# Editing a minibinder against a Listeria outer surface protein

The target was an outer surface protein from Listeria, possibly a single domain of it.

Target sequence: MLGISLYLQDLDNVSETVQAAHQNGFSSIFSSLHIPEESKIDYRARLEELGKAAQENNMTLILDISENALKKIQLSFENAEAIHEIGVTGLRIDYGIGIQQIALLSQKVTVYLNASTIDQPFFK

Starting binder sequence: MDKEFEAFFKLVRRVLKRIRKEAKGSKLEIWFSYRKDNLSYEAEVKVKGKSSKYYFSKDGKLLYAYES

Predicted complex (target, then binder):
Amino acid sequence: MLGISLYLQDLDNVSETVQAAHQNGFSSIFSSLHIPEESKIDYRARLEELGKAAQENNMTLILDISENALKKIQLSFENAEAIHEIGVTGLRIDYGIGIQQIALLSQKVTVYLNASTIDQPFFK
Amino acid sequence: MDKEFEAFFKLVRRVLKRIRKEAKGSKLEIWFSYRKDNLSYEAEVKVKGKSSKYYFSKDGKLLYAYES
């Protein structure tokens, strides 16, 4: 398995970058997303671009993000369908999530717990 | 596409060739990290439950490696 970590603030052209990764044999994208209190970047639009590009290239997209950051872009762990619809196929979560919430999320996305799973990316 | 990304993927192909040769057909999980402002590129490799991290200069020279 060949994965690439991409950061939304580093990408000038999301679609071209993802296509190039696919052409070079990458099958998985990891993106850790921290949203500052004040930012000029439209992170919702950038994430939607990344998710669309991943879908178009049949790549998995694992997002490492807090629920508070998700709420800043009008998403939440309570609506896993909305997360999946933008192209996110996995969520990496550090802690503070209950078993019932994990079960609901897992209906639509793969849940990675930072401390516990063999399938967890090498990133923290 | 940005020339920096082209150089990055050229480096990826070289590093992969080296890692696959050293692994001698073992199953690999490999992650590369691209950061626009970093002075180096990073690769993390899992083989047989062991994890190694490699740092390369932007011209492809191995700078540092460790097993964790």

All structures and binding changes described here were predicted by computation, and none was measured.

## Trial 1: F9Q, I30W, W31E and Y34T

The predicted effect of F9Q, I30W, W31E and Y34T, judged against the starting design, was a large reduction in binding. The binder's helical Phe9 had rested against target Ile4, Ala20, Ala21, Asn24 and Phe26. On its first strand, Ile30 and Tyr34 had formed backbone hydrogen bonds with the target, while Trp31 covered a patch including target Met1, Ile4 and Phe30.

The variant could not be placed reliably. Replacing two aromatic side chains with polar ones probably cost hydrophobic contact, though no single edit could be blamed. The starting design remained the running best.

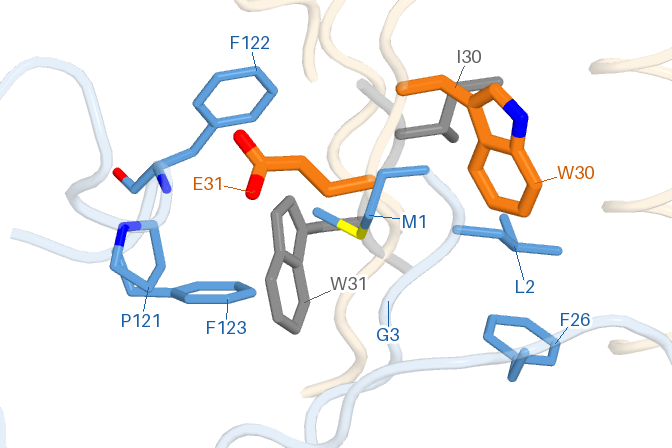
W31E and I30W are laid onto the earlier design's pose near target Met1, Leu2, Gly3 and Phe122, with old side chains gray, new ones orange and target residues blue. Dashes in these pictures mark polar contacts in a single prediction; the text follows the consensus of the predictions, so the two can differ.

## Trial 2: F9W and F32Y

On this prediction, F9W and F32Y would make binding weaker. Binder Trp9 kept the neighbors of Phe9, while Tyr32, on the first strand, kept its backbone bonds and its contact with target Phe26 but lost target Leu2. Elsewhere, binder Met1 let go of target Glu16 and Ala20, Phe5 shifted, and Tyr34 reached target Leu6. Either a larger ring or an added hydroxyl may have fitted this nonpolar surface poorly. Neither edit was kept.

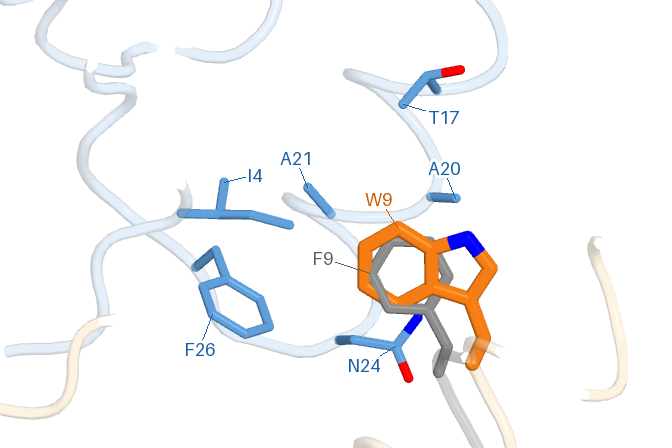
F9W is shown among target Ile4, Thr17, Ala20, Ala21, Asn24 and Phe26.

## Trial 3: S68N

S68N made essentially no difference to predicted binding. Neither serine nor asparagine at the binder's last position made a lasting contact with the target, which likely explained the indifference. The running best kept Ser68.

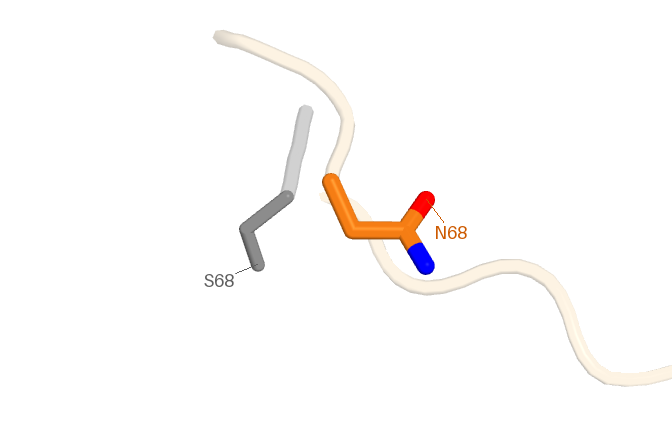
S68N is shown with no target residue close enough to draw.

## Trial 4: W31Y

With W31Y, the binder was predicted to bind the target less readily. Tyr31 still reached target Met1, Gly3 and Phe30, but lost Ile4, Ser28, Ile29, Phe122 and Phe123. An aromatic ring alone was apparently not enough: this broad patch seemed to need the larger, fused rings of tryptophan. Trp31 stayed.

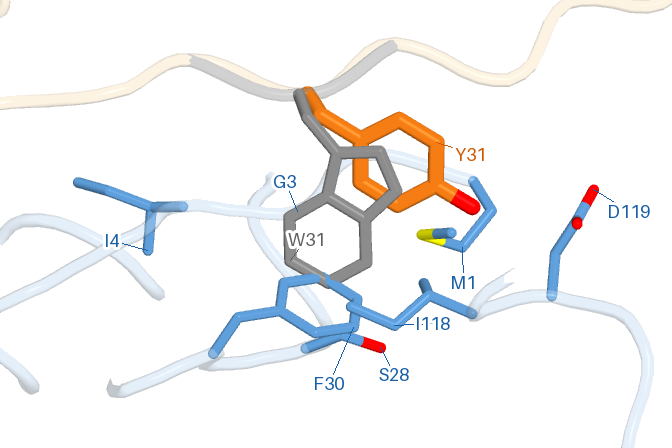
W31Y is shown beside target Met1, Gly3, Ile4, Ser28 and Phe30.

## Trial 5: I30H and W31N

Against the running best, the computed effect of I30H and W31N was a large loss of binding. Binder Ile30 had lain against target Leu2, with Trp31 spread over its own patch next door. No dependable arrangement of the new complex emerged, but making both side chains more polar plausibly removed the hydrophobic support for the paired strands. Both edits were dropped.

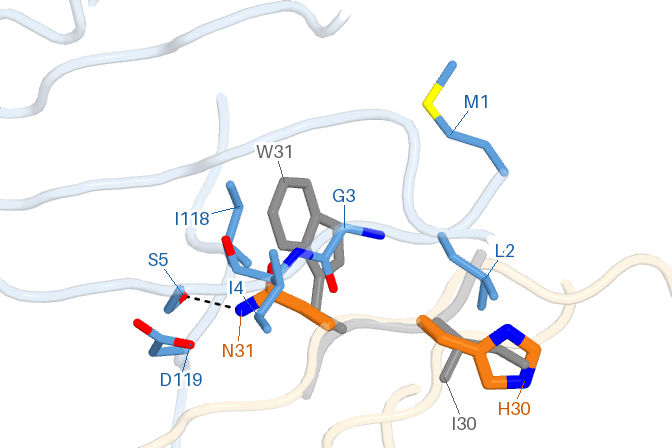
W31N and I30H are shown along target Met1, Leu2, Gly3, Ile4 and Ser5.

## Trial 6: E29R

The prediction was that E29R would weaken binding. Glu29, on the binder's first strand, had leaned on target Met1, whereas Arg29 only grazed target Met1 and Lys124. Looser packing, perhaps with repulsion from that lysine, seemed to outweigh a new hydrogen bond between binder Trp31 and target Ser5. Glu29 was retained.

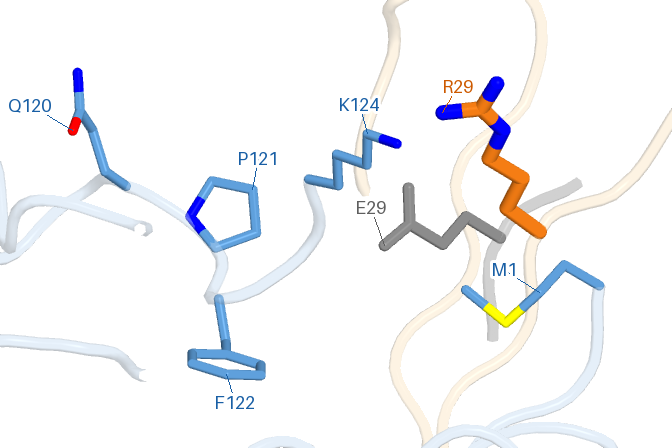
E29R is shown near target Met1, Phe122 and Lys124.

## Trial 7: M1L

M1L made predicted binding stronger. In the binder's opening loop, Leu1 preserved the backbone hydrogen bond to target Glu16 and the contact with Ala20, and also reached Thr17. Branched and less flexible than methionine, leucine may have settled more snugly against the target helix. This design became the running best.

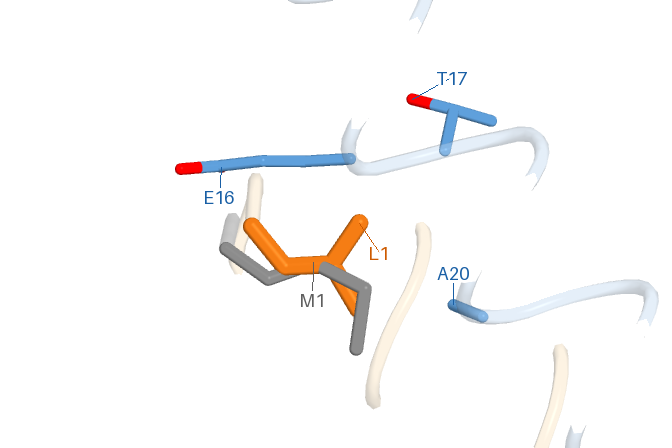
M1L is shown against target Glu16, Thr17 and Ala20.

## Trial 8: L1F, R13Q, Y34F and K36V

Carrying L1F, R13Q, Y34F and K36V, the binder was expected to bind far less readily. Phe1 lost target Thr17, and on the first helix Gln13 bonded to the backbone of target Asn24, the partner of the former arginine. Binder Phe34 lost the backbone pairing with target Ser5, and Val36, in the following loop, still touched target Asp10 but no longer hydrogen-bonded to it. The end of the paired strand may have frayed, although the edits could not be separated here. All were discarded.

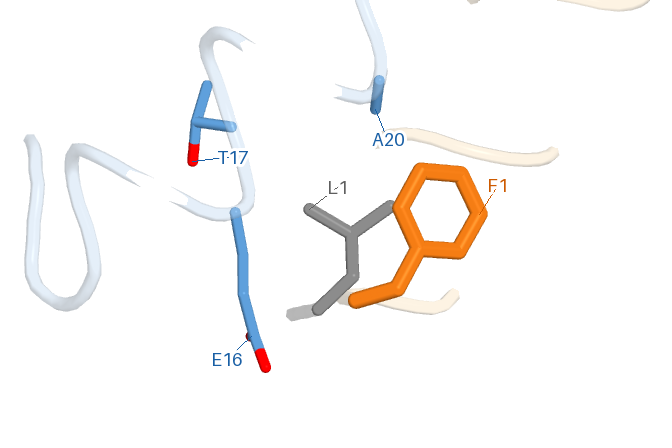
L1F is shown near target Glu16, Thr17 and Ala20.

## Trial 9: R13Y and I30Y

The modelled effect of R13Y and I30Y was a steep drop in binding relative to the running best. Binder Arg13 had hydrogen-bonded to target Asn24, and Ile30 had paired with target Met1 and Gly3 while touching Leu2. The variant's placement was too uncertain to read new contacts. A bulky ring at position 30 might have crowded the strands, but losing the arginine could also have mattered. The running best stood.

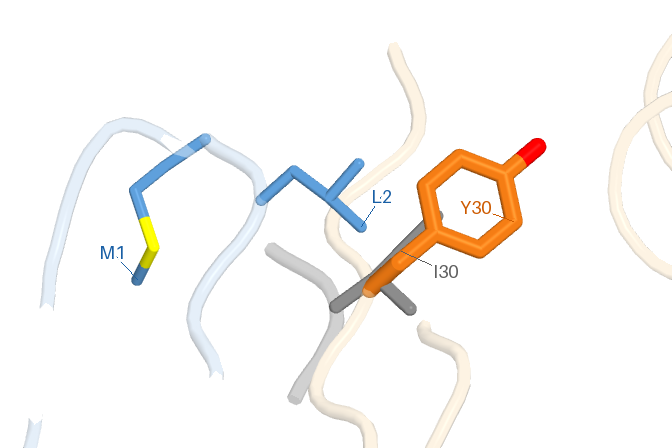
I30Y is shown beside target Met1 and Leu2.

## Trial 10: L1F

By this calculation, L1F alone would make binding weaker. Binder Phe1 kept the backbone bond to target Glu16 and lay against Glu16 and Ala20, but missed Thr17. Since leucine had outdone both methionine and phenylalanine, shape seemed to matter more here than hydrophobic bulk. The setback was smaller than in trial 8, suggesting that the other edits there had added to the harm. Leu1 stayed.

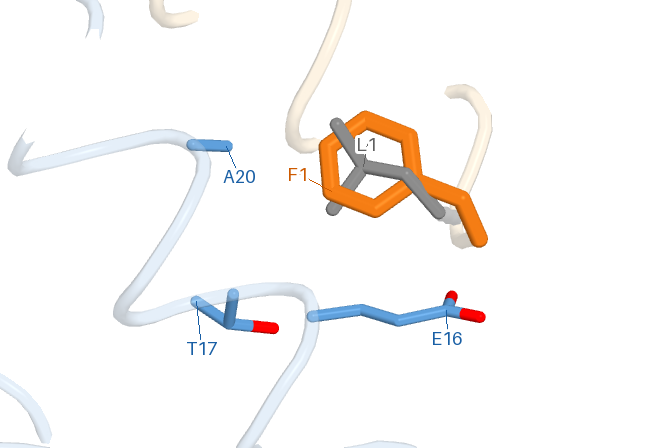
L1F is shown with target Glu16, Thr17 and Ala20.

## Trial 11: L1T, L28D, W31G and A43H

L1T, L28D, W31G and A43H made computed binding much weaker. Binder Leu1 had touched the target helix, Leu28 had shared a backbone bond with target Met1, and Ala43, on the second strand, had had no regular target partner. The variant found no trustworthy position on the target. Glycine removed the whole Trp31 side chain and generally destabilizes strands, making it a likely but unproven contributor. None of the edits was kept.

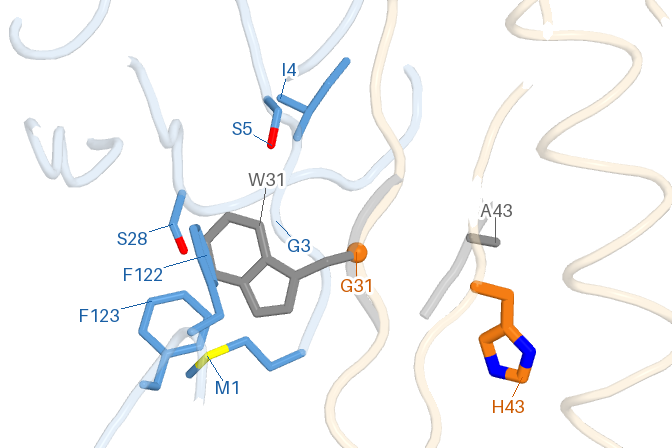
W31G and A43H are shown with target Met1, Gly3, Ile4, Ser28 and Phe122.

## Trial 12: K36E

Given K36E, the binder was predicted to engage the target less readily. Glu36 retained the loop's backbone hydrogen bond and contact with target Asp10, but put a negative charge next to that aspartate. Repulsion was the likeliest explanation, so that the same contacts carried a new cost. The running best kept Lys36.

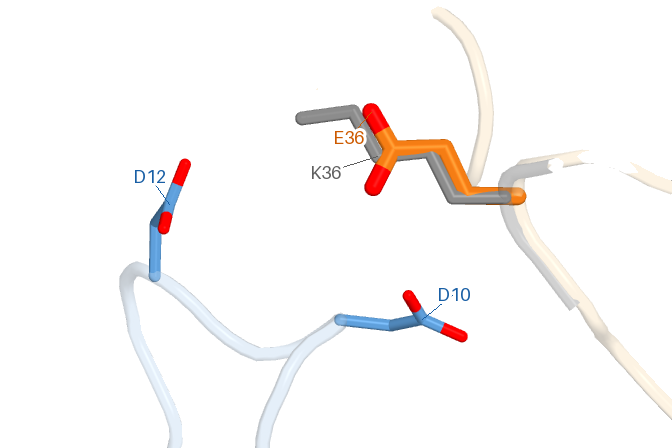
K36E is shown near target Asp10 and Asp12.

## Trial 13: V12L

Compared with the running best, the predicted effect of V12L was reduced binding. Both side chains, on the binder's first helix, touched target Phe26, so the contacts did not explain the result. There may simply have been little room for the longer leucine. Val12 stayed.

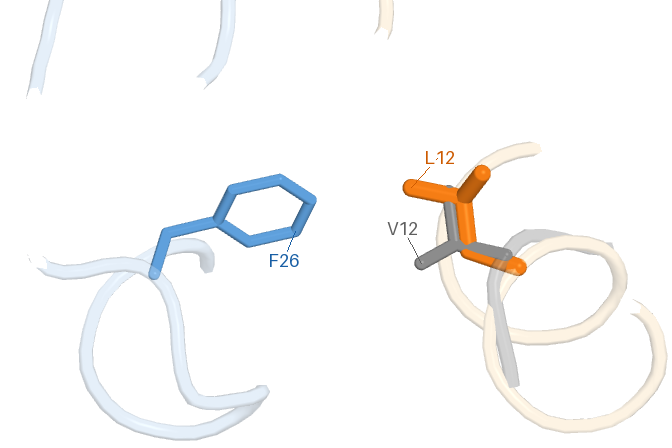
V12L is shown beside target Phe26.

## Trial 14: S33T and E44R

On this prediction, S33T and E44R would strengthen binding. Binder Ser33 had only brushed target Ser5, whereas Thr33 sat against it, and neighboring Tyr34 gained contact with target Leu6. On the second strand, Glu44 had touched target Pro121, while Arg44 met Gln120 and Phe122.

Threonine's branched side chain favors strands, and arginine has a long reach, so either or both could have helped. The pair joined Leu1 in the new running best.

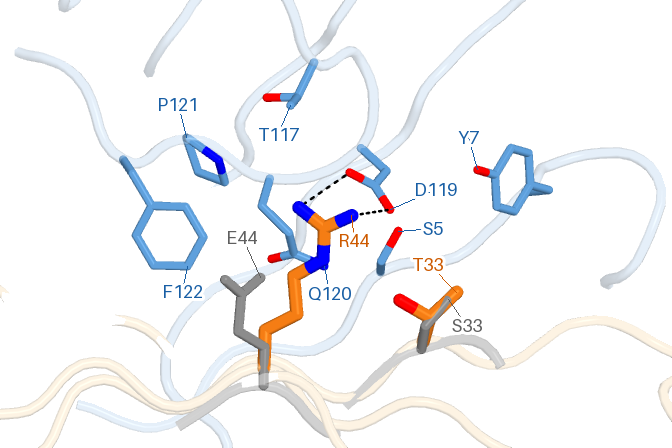
E44R and S33T are shown with target Ser5, Tyr7, Gln120, Pro121 and Phe122.

## Trial 15: L11A, R14K, L28A and L62F

L11A, R14K, L28A and L62F made modelled binding stronger. Binder Ala28 kept the backbone bond to target Met1, which evidently did not require leucine. Positions 11 and 14 in the binder's first helix and 62 in a loop had no persistent target contact before or after. The contacts left the gain unexplained, though an effect on the binder's own fold was possible. All four edits entered the running best.

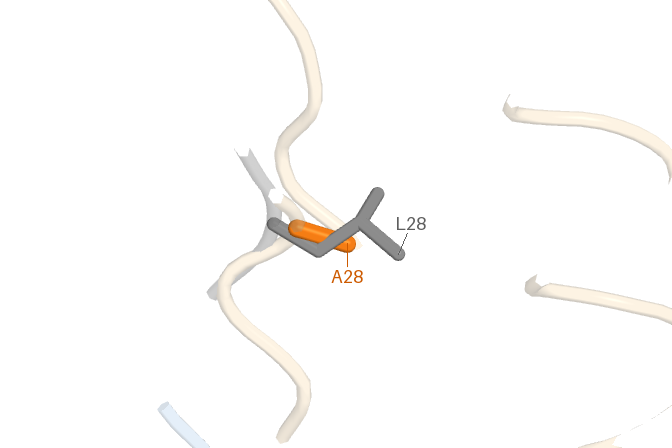
L28A is shown with no target residue near enough to draw.

## Trial 16: Y64R

With Y64R, the binder was expected to bind about as before. This position on its fourth strand held no stable contact with the target as either residue, which probably allowed so large a change in chemistry. The edit was not carried forward.

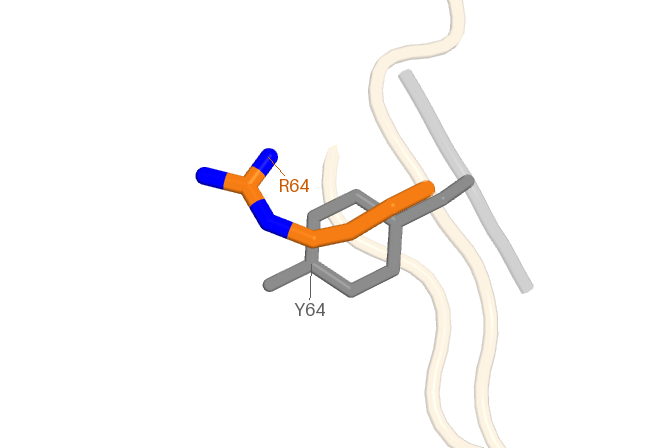
Y64R is shown with no target residue within drawing range.

## Trial 17: D2G and I30T

The computed effect of D2G and I30T, judged against the running best, was a reduction in binding. Gly2 removed a negative charge that the binder's opening loop had held near target Asp12. Binder Thr30 kept the backbone bonds and the contact with target Leu2, while Phe5 lost target Leu6. Any relief from repulsion may have been outweighed by a floppier loop or by a smaller, more polar partner for Leu2. Neither edit was kept.

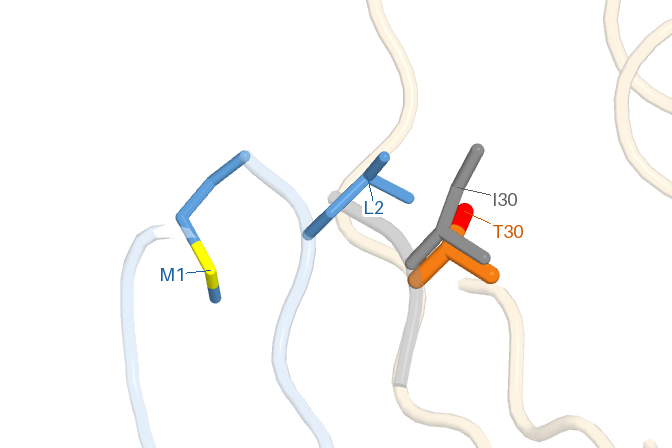
I30T is shown next to target Met1 and Leu2.

## The resulting design and what the target wanted

The best design came from trial 15 and was predicted to bind far better than the start. It carried M1L, L11A, R14K, L28A, S33T, E44R and L62F.

Final binder sequence: LDKEFEAFFKAVRKVLKRIRKEAKGSKAEIWFTYRKDNLSYEARVKVKGKSSKYYFSKDGKFLYAYES

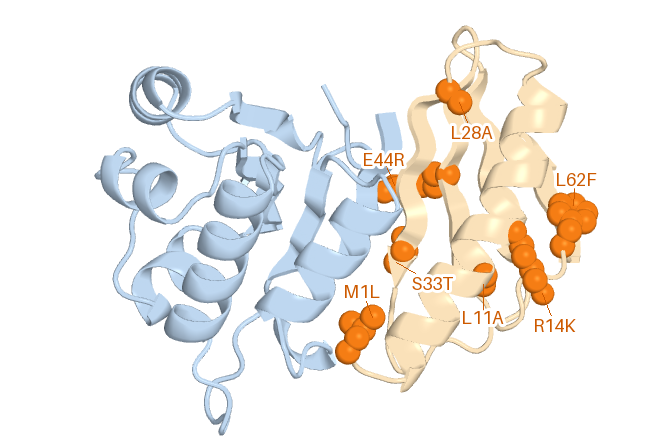
The whole final complex is shown with the target pale blue, the binder pale orange and the side chains that differ from the start as orange spheres.

The predictions favored a binder whose first strand paired with target Met1, Gly3 and Ser5 through the backbone at positions 28, 30, 32 and 34. In the confidently modelled final interface, hydrophobic side chains surrounded this pairing. Binder Trp31 covered the broadest patch and did better than tyrosine, while Ile30 and Phe32 met target Leu2. From the binder's helix, Phe5, Phe8, Phe9, Val12 and Leu16 covered a surface including target Leu2, Ile4, Leu6 and Phe26.

At the edges, the predictions favored leucine at binder position 1, although its contact with target Thr17 was absent from the final complex. Binder Arg13 hydrogen-bonded to target Asn24, and the positive Arg35 and Lys36 flanked target Asp10, with Arg35 forming a salt bridge. Thr33 and Arg44 were favored as a pair, and Ala11, Lys14, Ala28 and Phe62 as a group.

Single edits argued against a smaller ring at binder position 31, phenylalanine at 1, leucine at 12, arginine at 29 and a negative charge at 36. Combined edits suggested, less firmly, avoiding more polar or bulkier replacements for Phe9, Ile30 and Phe32.